Side-chain swaps in a minibinder directed at a peroxiredoxin

The target was a thioredoxin-dependent peroxiredoxin from Actinomycetota.

Target sequence: MRSVVAVGEEAPDFDLLGVDGATGVAGRWCLSDHRGAPVVVLFYPGDSSPVCRRQLGEYTEGISAFSQLDAVVLAVSHQSPASHRRFAERSGGFAFPLLSDSDKAVAREWGVLGLLDLYRRCSFVLDAAGIVRHAHRSIGPGLLYRPATEVLDVVRGLAGSDPAD

Starting binder sequence: QNPPIVLLGKLDGNEYLIAFWAGDKDEPPRAIARRLDPKGKGRVIAVRLKLSREELKSMSDEELIKAFREAVEEDRAR

This is the structural model for those sequences.
């Protein structure tokens, strides 16, 4: 069992219930179904936080640039699909799924839990083969996040280079 | 309290599931569209609409899809 996900390693798979942030429709998302495209995985502390709303909103505002690079965005927290649906409704929709890691098993496997088993604010970029090319885990109370433009730059680097490099 | 209007519509010959959100009182409405064909799986467009909340709620499906297409073309022109 891995305790930390690091650059250069294959990301652990997951298969989670969630909702389509755009429509609120419930579904199930499996990380390995996205092989063949870059994947941005966002972990965020919770659905009621204004900082989380701002963070996920930045990715929604910028989603067209990610999509032009064939990159997929997945957002993960511990809260239920119903909570995620309400969060999207209050926030004017999100351009990606909000996934429910209700028992925090994914968070433990990816090493994104902080004090008191609370989700840290984290961003990961996986290449088309599912290999981690970028990993950022917040320090402190979770008020800071890696801006979407910085993550987009990482994805751009993948699209312009040989995956073997 | 603010569920989206969800429609099927075409853009550039591809079919999209398009969610229209009235948004916050301080922001213009937004459309978020996901491409439905297997080769476009994961492709998403998000644009702000040049509409008021009241206009969005009163428009027909065809008018909404037209507004979406126009907003996408404007966004691409920037």
């Amino acid at each position: 069992m891995r305790s930390v996900v690091a650059v250069g390693e294959e990301a652990p798979d997951f298969d989670l219930l969630g909702v389509d942030g755009a429509t609120g429709v419930a579904g199930r998302w499996c990380l390995s179904d996205h092989r063949g495209a870059p994947v941005v995985v966002l972990f965020y502390p919770g659905d009621s936080s204004p900082v989380c709303r701002r963070q996920l909103g930045e990715y929604t505002e910028g989603i067209s640039a990610f999509s032009q690079l064939d990159a997929v965005v997945l957002a993960v927290s511990h809260q239920s699909p119903a909570s995620h649906r309400r969060f999207a409704e209050r926030s004017g929709g999100f351009a990606f799924p909000l996934l429910s890691d209700s028992d925090k098993a994914v968070a433990r496997e990816w090493g994104v839990l902080g004090l008191l088993d609370l989700y840290r604010r984290c961003s990961f970029v996986l290449d088309a083969a599912g290999i981690v090319r970028h990993a950022h885990r917040s320090i402190g109370p979770g008020l800071l996040y890696r801006p979407a433009t910085e993550v987009l730059d990482v994805v751009r680097g993948l699209a312009g280079s040989d995956p073997a490099d | 309290q603010n569920p989206p209007i969800v429609l099927l519509g075409k853009l550039d010959g591809n079919e999209y599931l398009i969610a229209f959100w009235a948004g916050d009182k301080d922001e213009p409405p937004r459309a978020i569209a996901r491409r439905l064909d297997p080769k476009g799986k994961g492709r998403v467009i998000a644009v702000r609409l040049k509409l008021s909340r009241e206009e969005l709620k009163s428009m027909s499906d065809e008018e909404l899809i037209k507004a979406f297409r126009e907003a996408v073309e404007e966004d691409r022109a920037r």

All structures and binding effects described here were computed, and none was measured experimentally.

1. For the binder swaps R34L/R43S, the model expected binding to fall sharply. R34, on the third strand, had formed a salt bridge with target D20, while R43, in a loop, had paired with target D70 and hydrogen-bonded to the backbone of target S67. The variant could not be placed reliably, perhaps because neither new side chain offered these acids a positive charge.

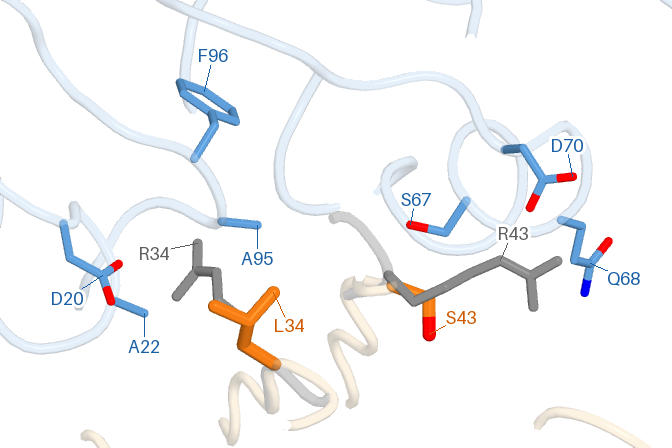
R34L/R43S overlaid on the parent pose near target D20, S67 and D70, with old side chains gray, new ones orange and target residues blue. Here and below, any dashes link polar atoms that lie close in one sampled model; the description keeps to bonds found in a majority of the models.

2. Bearing R30W/R34K, the binder was predicted to bind less strongly. R30, on the third strand, had bridged to target E61 and hydrogen-bonded to the target backbone at G92 and G93. Tryptophan probably could not reproduce this polar network, although no dependable pose emerged and the lysine may have contributed.

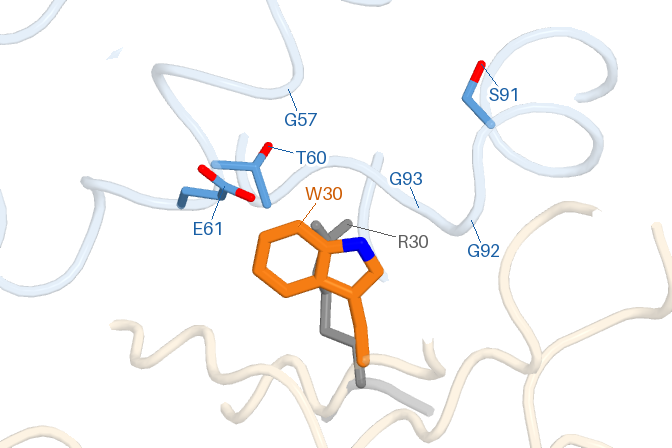
R30W beside target T60, E61, G92 and G93.

3. The binder with I32W/R43N was expected to bind far less avidly than the parent sequence. I32, on the third strand, had nestled against target A22, G93, F94 and A95. With the variant's position uncertain, crowding by tryptophan and loss of the charge facing target D70 both remained plausible causes.

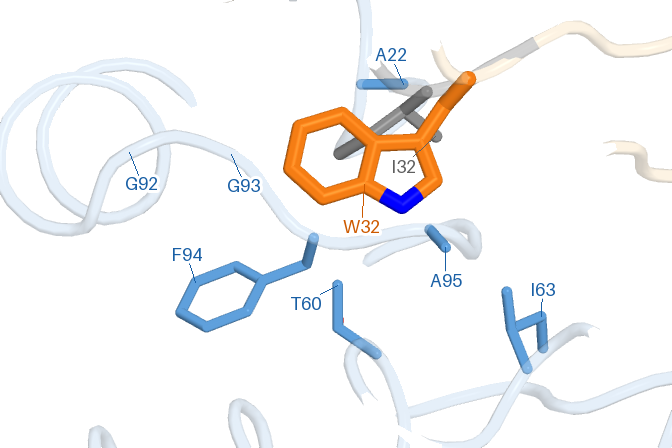
I32W among target A22, G93, F94 and A95.

4. Relative to the parent sequence, R30Y/I32W greatly weakened the modelled association. No credible arrangement of the complex was found. Aromatic rings may have suited neither the polar site of R30 nor the compact site of I32, but their effects could not be separated.

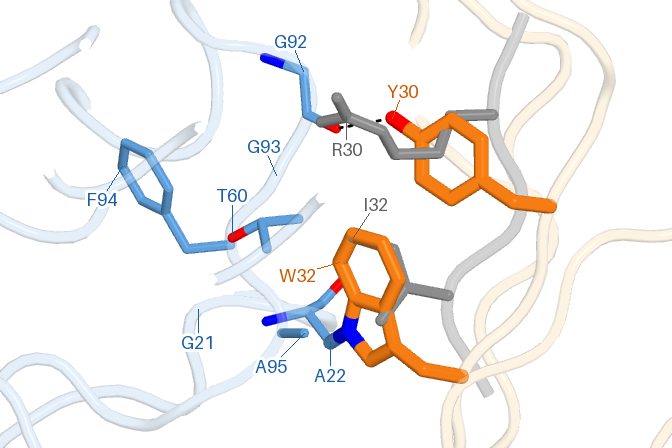
R30Y/I32W near target A22, T60, G93 and F94.

5. The predicted effect of P4L/L17F was weaker binding. P4, in a loop near the binder's N-terminus, had grazed target A22 and T23, whereas leucine made no lasting contact. On the second strand, L17 had rested against target T23, which phenylalanine only brushed, suggesting a looser fit at this edge.

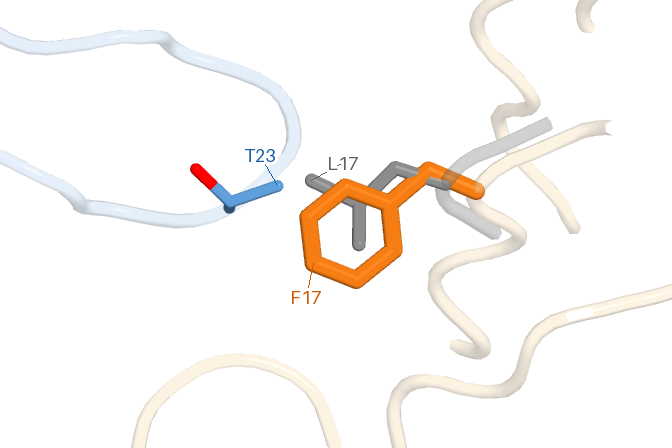
L17F beside target T23.

6. When V44P was introduced, the computed complex was tighter, and this variant became the parent sequence. Proline kept the loop's contact with target I63 and its backbone hydrogen bond to target S67, while giving up target A95. The backbone of binder A46 gained a hydrogen bond to target S64, although binder R30 lost its bond to target G93. The rigid ring may have held the loop in a shape suited to the target helix.

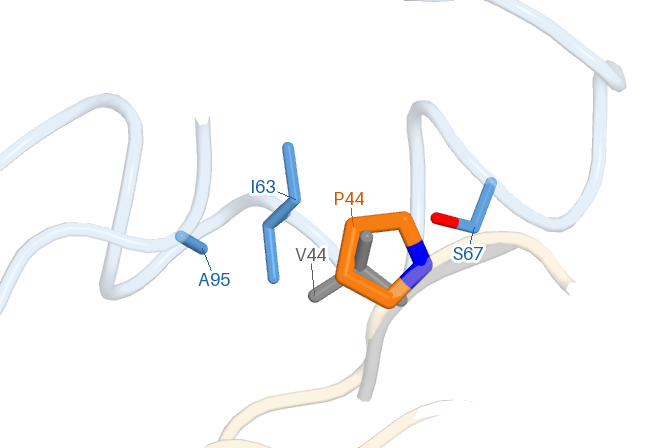
V44P with target I63, S67 and A95.

7. For W21Y/I45H, the model expected a steep fall in binding. W21, on the second strand, had spanned target A22, A88, E89, G92 and G93. Tyrosine preserved the hydrogen bond to the target A22 backbone but no longer reached A88 or E89, presumably because its ring is smaller. On the fourth strand, histidine met target S64 more loosely than I45 had. The binder also shifted, and its A46 lost the bond to target S64.

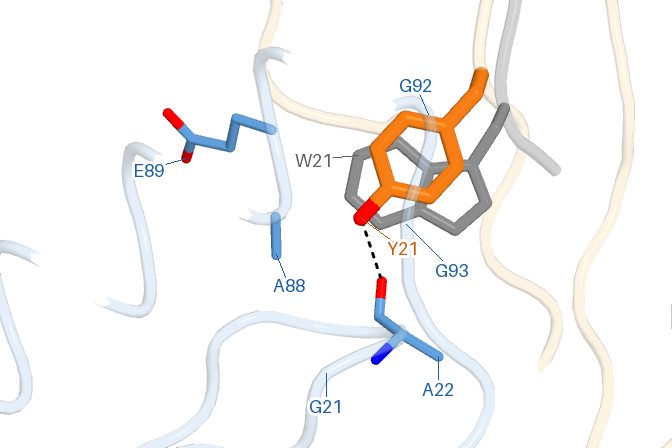
W21Y near target A22, A88, E89 and G93.

8. Carrying V6A/I45W, the binder was predicted to hold the target less strongly. Alanine on the first strand lost the light contact of V6 with target T23, while tryptophan lay against target S64 as isoleucine had. These small differences did not clearly explain the decline.

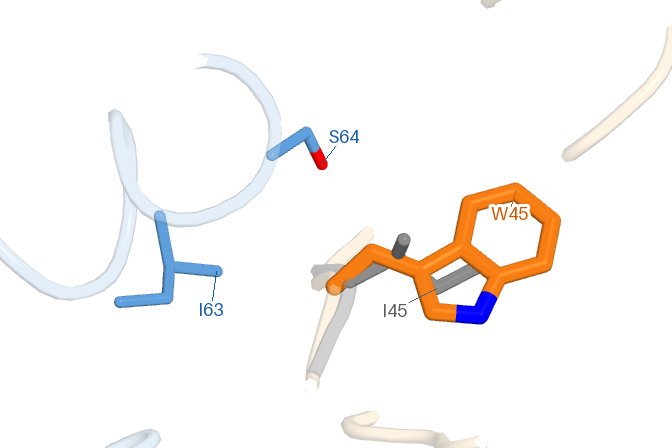
I45W beside target I63 and S64.

9. The binder with A19S/W21Y was expected to bind much less avidly than the parent sequence. On the second strand, A19 had skimmed target A22, which binder W21 also engaged. The pose was unresolved, but a smaller ring and an added polar group could have undermined this patch.

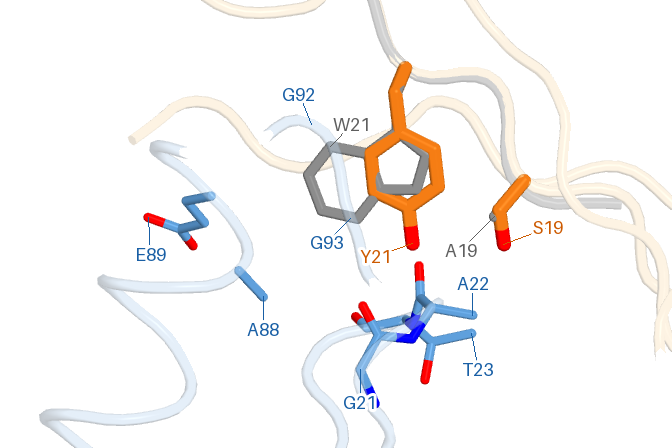
A19S/W21Y overlaid on the parent pose near target A22, A88 and E89.

10. Compared with the parent sequence, P44S/R69E weakened the predicted association. Serine retained the contacts with target I63 and S67 and added a hydrogen bond to the target A95 backbone, but binder A46 lost its bond to target S64. Binder position 69, on the second helix, made no persistent contact in either form. A more flexible loop may have outweighed the gains, which extended to binder A19 and R30.

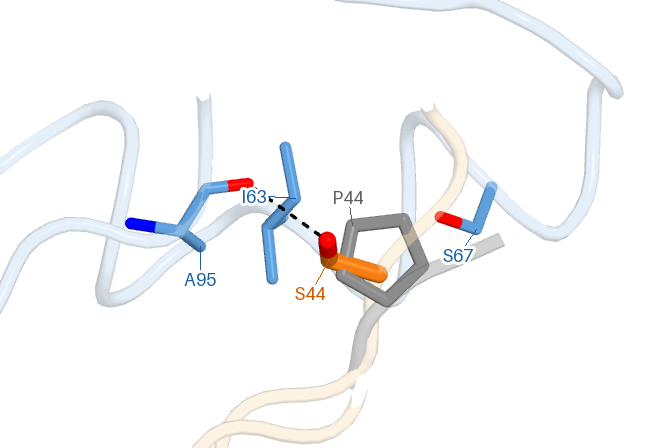
P44S with target I63, S67 and A95.

11. The expected effect of A19E was much weaker binding. The model could not settle on a placement once glutamate replaced the small side chain next to target A22. Because this swap came alone, it suggested that the site had little tolerance for added bulk, negative charge or both.

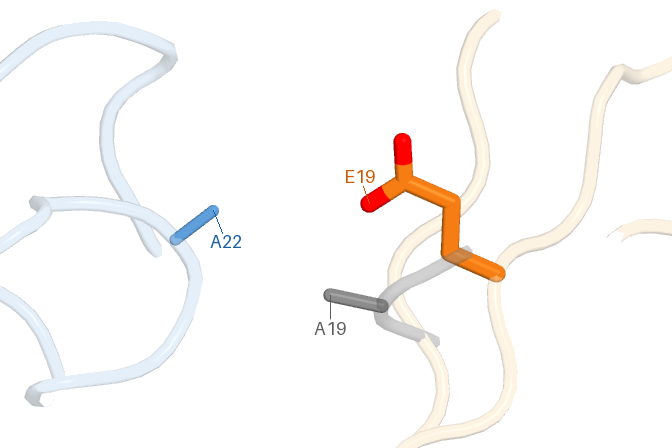
A19E beside target A22.

12. When N2E/P44S was introduced, the modelled complex was weaker. Binder N2 lost its faint contact with target E89, possibly through repulsion between glutamates. Serine again bonded to the target A95 backbone, but binder P4, W21 and D24 lost contacts with target T23, A88 and R53, respectively. As in step 10, a second swap obscured the cost of removing proline.

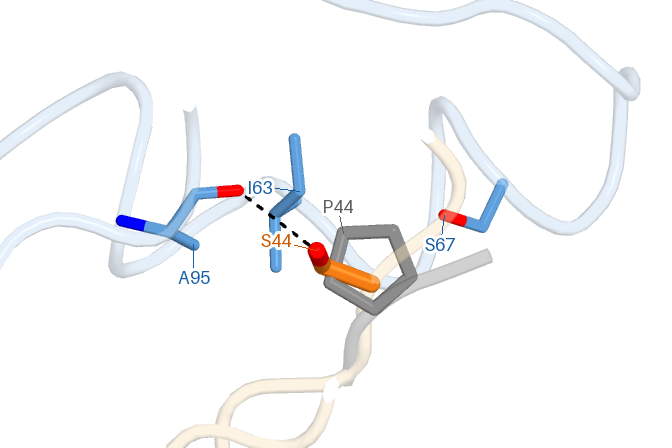
P44S near target I63, S67 and A95.

13. For W21M/I45Y, the model expected binding to drop steeply. No trustworthy pose was obtained. Methionine lacks both the broad ring of W21 and a donor for the target A22 backbone, which offered a likely explanation, although tyrosine opposite target S64 may have shared responsibility.

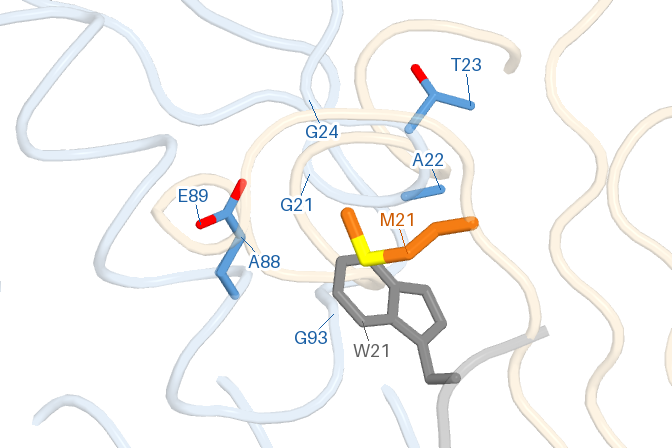
W21M overlaid on the parent pose near target A22, A88, E89 and G93.

14. Bearing E27D/I45L, the binder was predicted to bind with roughly unchanged strength, and the parent sequence was retained. Aspartate formed a salt bridge with target R53, which the loop residue E27 had only grazed, while leucine sat more loosely against target S64. The effects may have cancelled, or each may have been small.

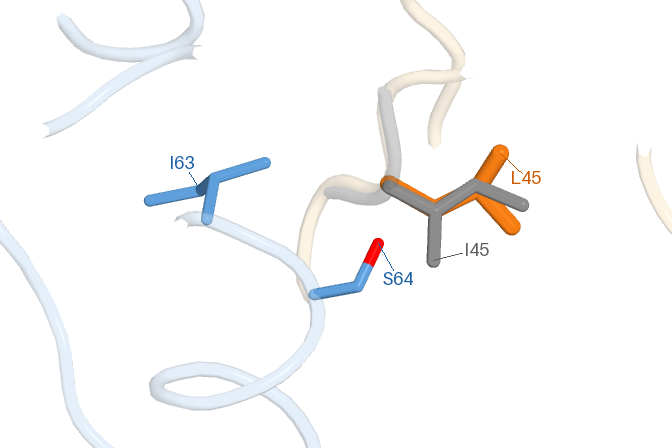
I45L beside target I63 and S64.

15. The binder with I32S/P44Y was expected to bind far less avidly than the parent sequence. Serine hydrogen-bonded to the target A22 backbone but surrendered isoleucine's contacts with target G93, F94 and A95. Tyrosine left target I63, bonded to target D20 and spread over target A22, A95, F96 and P97, while binder A46 lost its bond to target S64. The wider footprint apparently did not compensate for what isoleucine and proline had provided.

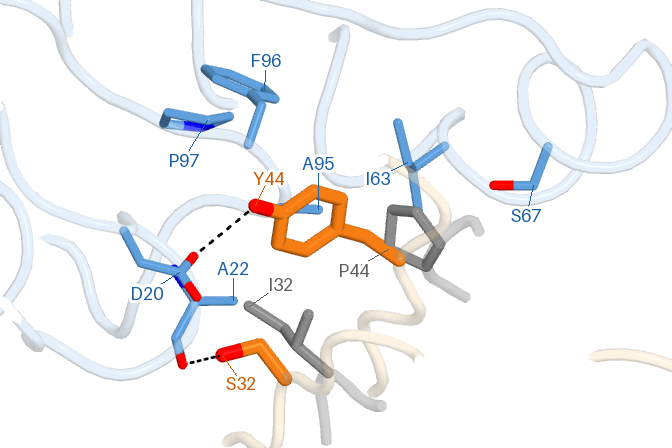
I32S/P44Y among target D20, A22, I63, A95 and F96.

16. Relative to the parent sequence, L8K/R48H strengthened the computed association, and both swaps were carried forward. On the fourth strand, histidine replaced the salt bridge to target E61 with a hydrogen bond. Binder R30 gained bonds to the target backbone at G92 and G93, and binder A19 settled against target A22, though binder A46 lost its bond to target S64. Binder position 8, on the first strand, had no stable contact before or after, so histidine was the more obvious cause, but neither swap was tested alone.

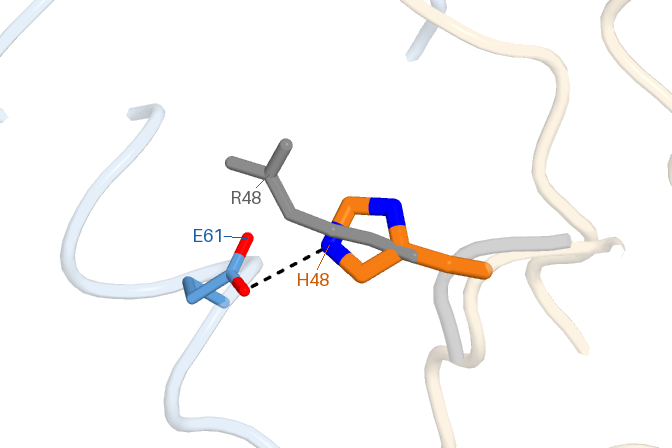
R48H beside target E61.

17. The predicted effect of E27W/A46L was stronger binding, and the pair joined the parent sequence. Tryptophan exchanged the salt bridge that E27 by then made with target R53 for contact with target G57 and E61. On the fourth strand, leucine kept target T60, reached target E61 and restored the backbone bond to target S64. Binder H48 also closed against target E61. Fuller coverage of this helix seemingly outweighed the withdrawal of binder I32 from target G93 and F94.

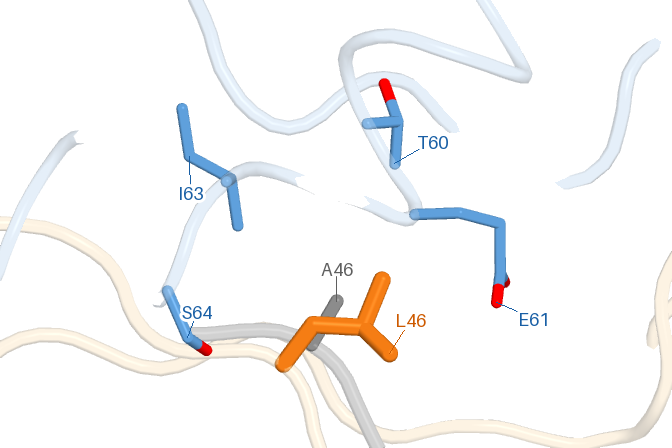
A46L against target T60, E61, I63 and S64.

18. When L46V was introduced, the modelled complex was about as tight, and leucine was kept. Valine touched target I63 instead of E61 while preserving the contact with target T60 and the backbone bond to target S64. Binder I32 regained target G93 and F94. Either aliphatic side chain therefore appeared adequate.

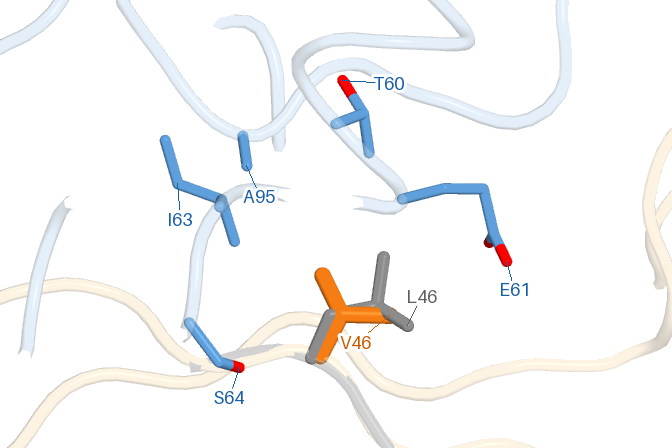
L46V against target T60, E61, I63 and S64.

The best design came from step 17 and carried L8K/E27W/V44P/A46L/R48H. It was predicted to bind far better than the starting sequence, and its interface was modelled with confidence.

Final binder sequence: QNPPIVLKGKLDGNEYLIAFWAGDKDWPPRAIARRLDPKGKGRPILVHLKLSREELKSMSDEELIKAFREAVEEDRAR

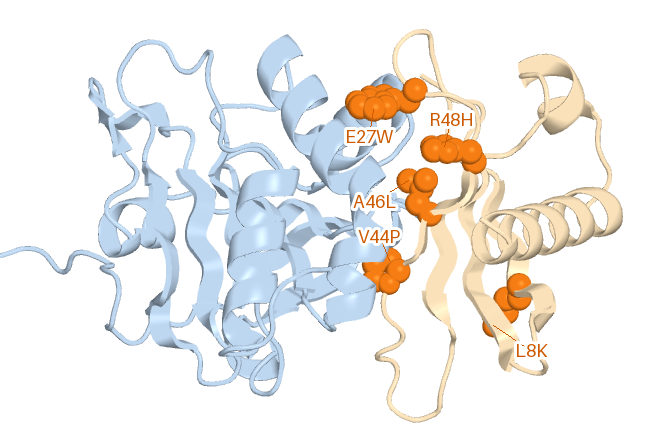
The whole final complex, with the target pale blue, the binder pale orange and the side chains that differ from the start as orange spheres.

Overall, the predictions favored a binder that covered the target loops around A22 and G92 to A95 together with the target helix from G57 to S67. Against the loops, they favored a broad, hydrogen-bonding ring at binder W21, a small side chain at A19 and a branched hydrophobic one at I32. Binder arginines R30 and R43 complemented target E61 and D70. Along the helix, the preferred binder residues were proline at 44, leucine or valine at 46, tryptophan at 27 and histidine at 48, the last introduced alongside K8.

The predictions disfavored glutamate at binder position 19, as well as variants that shrank W21, made I32 bulky or polar, removed P44, or replaced the arginines at 30, 34 and 43. Extra hydrogen bonds did not by themselves ensure better predicted binding. The evidence was most direct at binder positions 19, 44 and 46, since every other preference was inferred from paired swaps.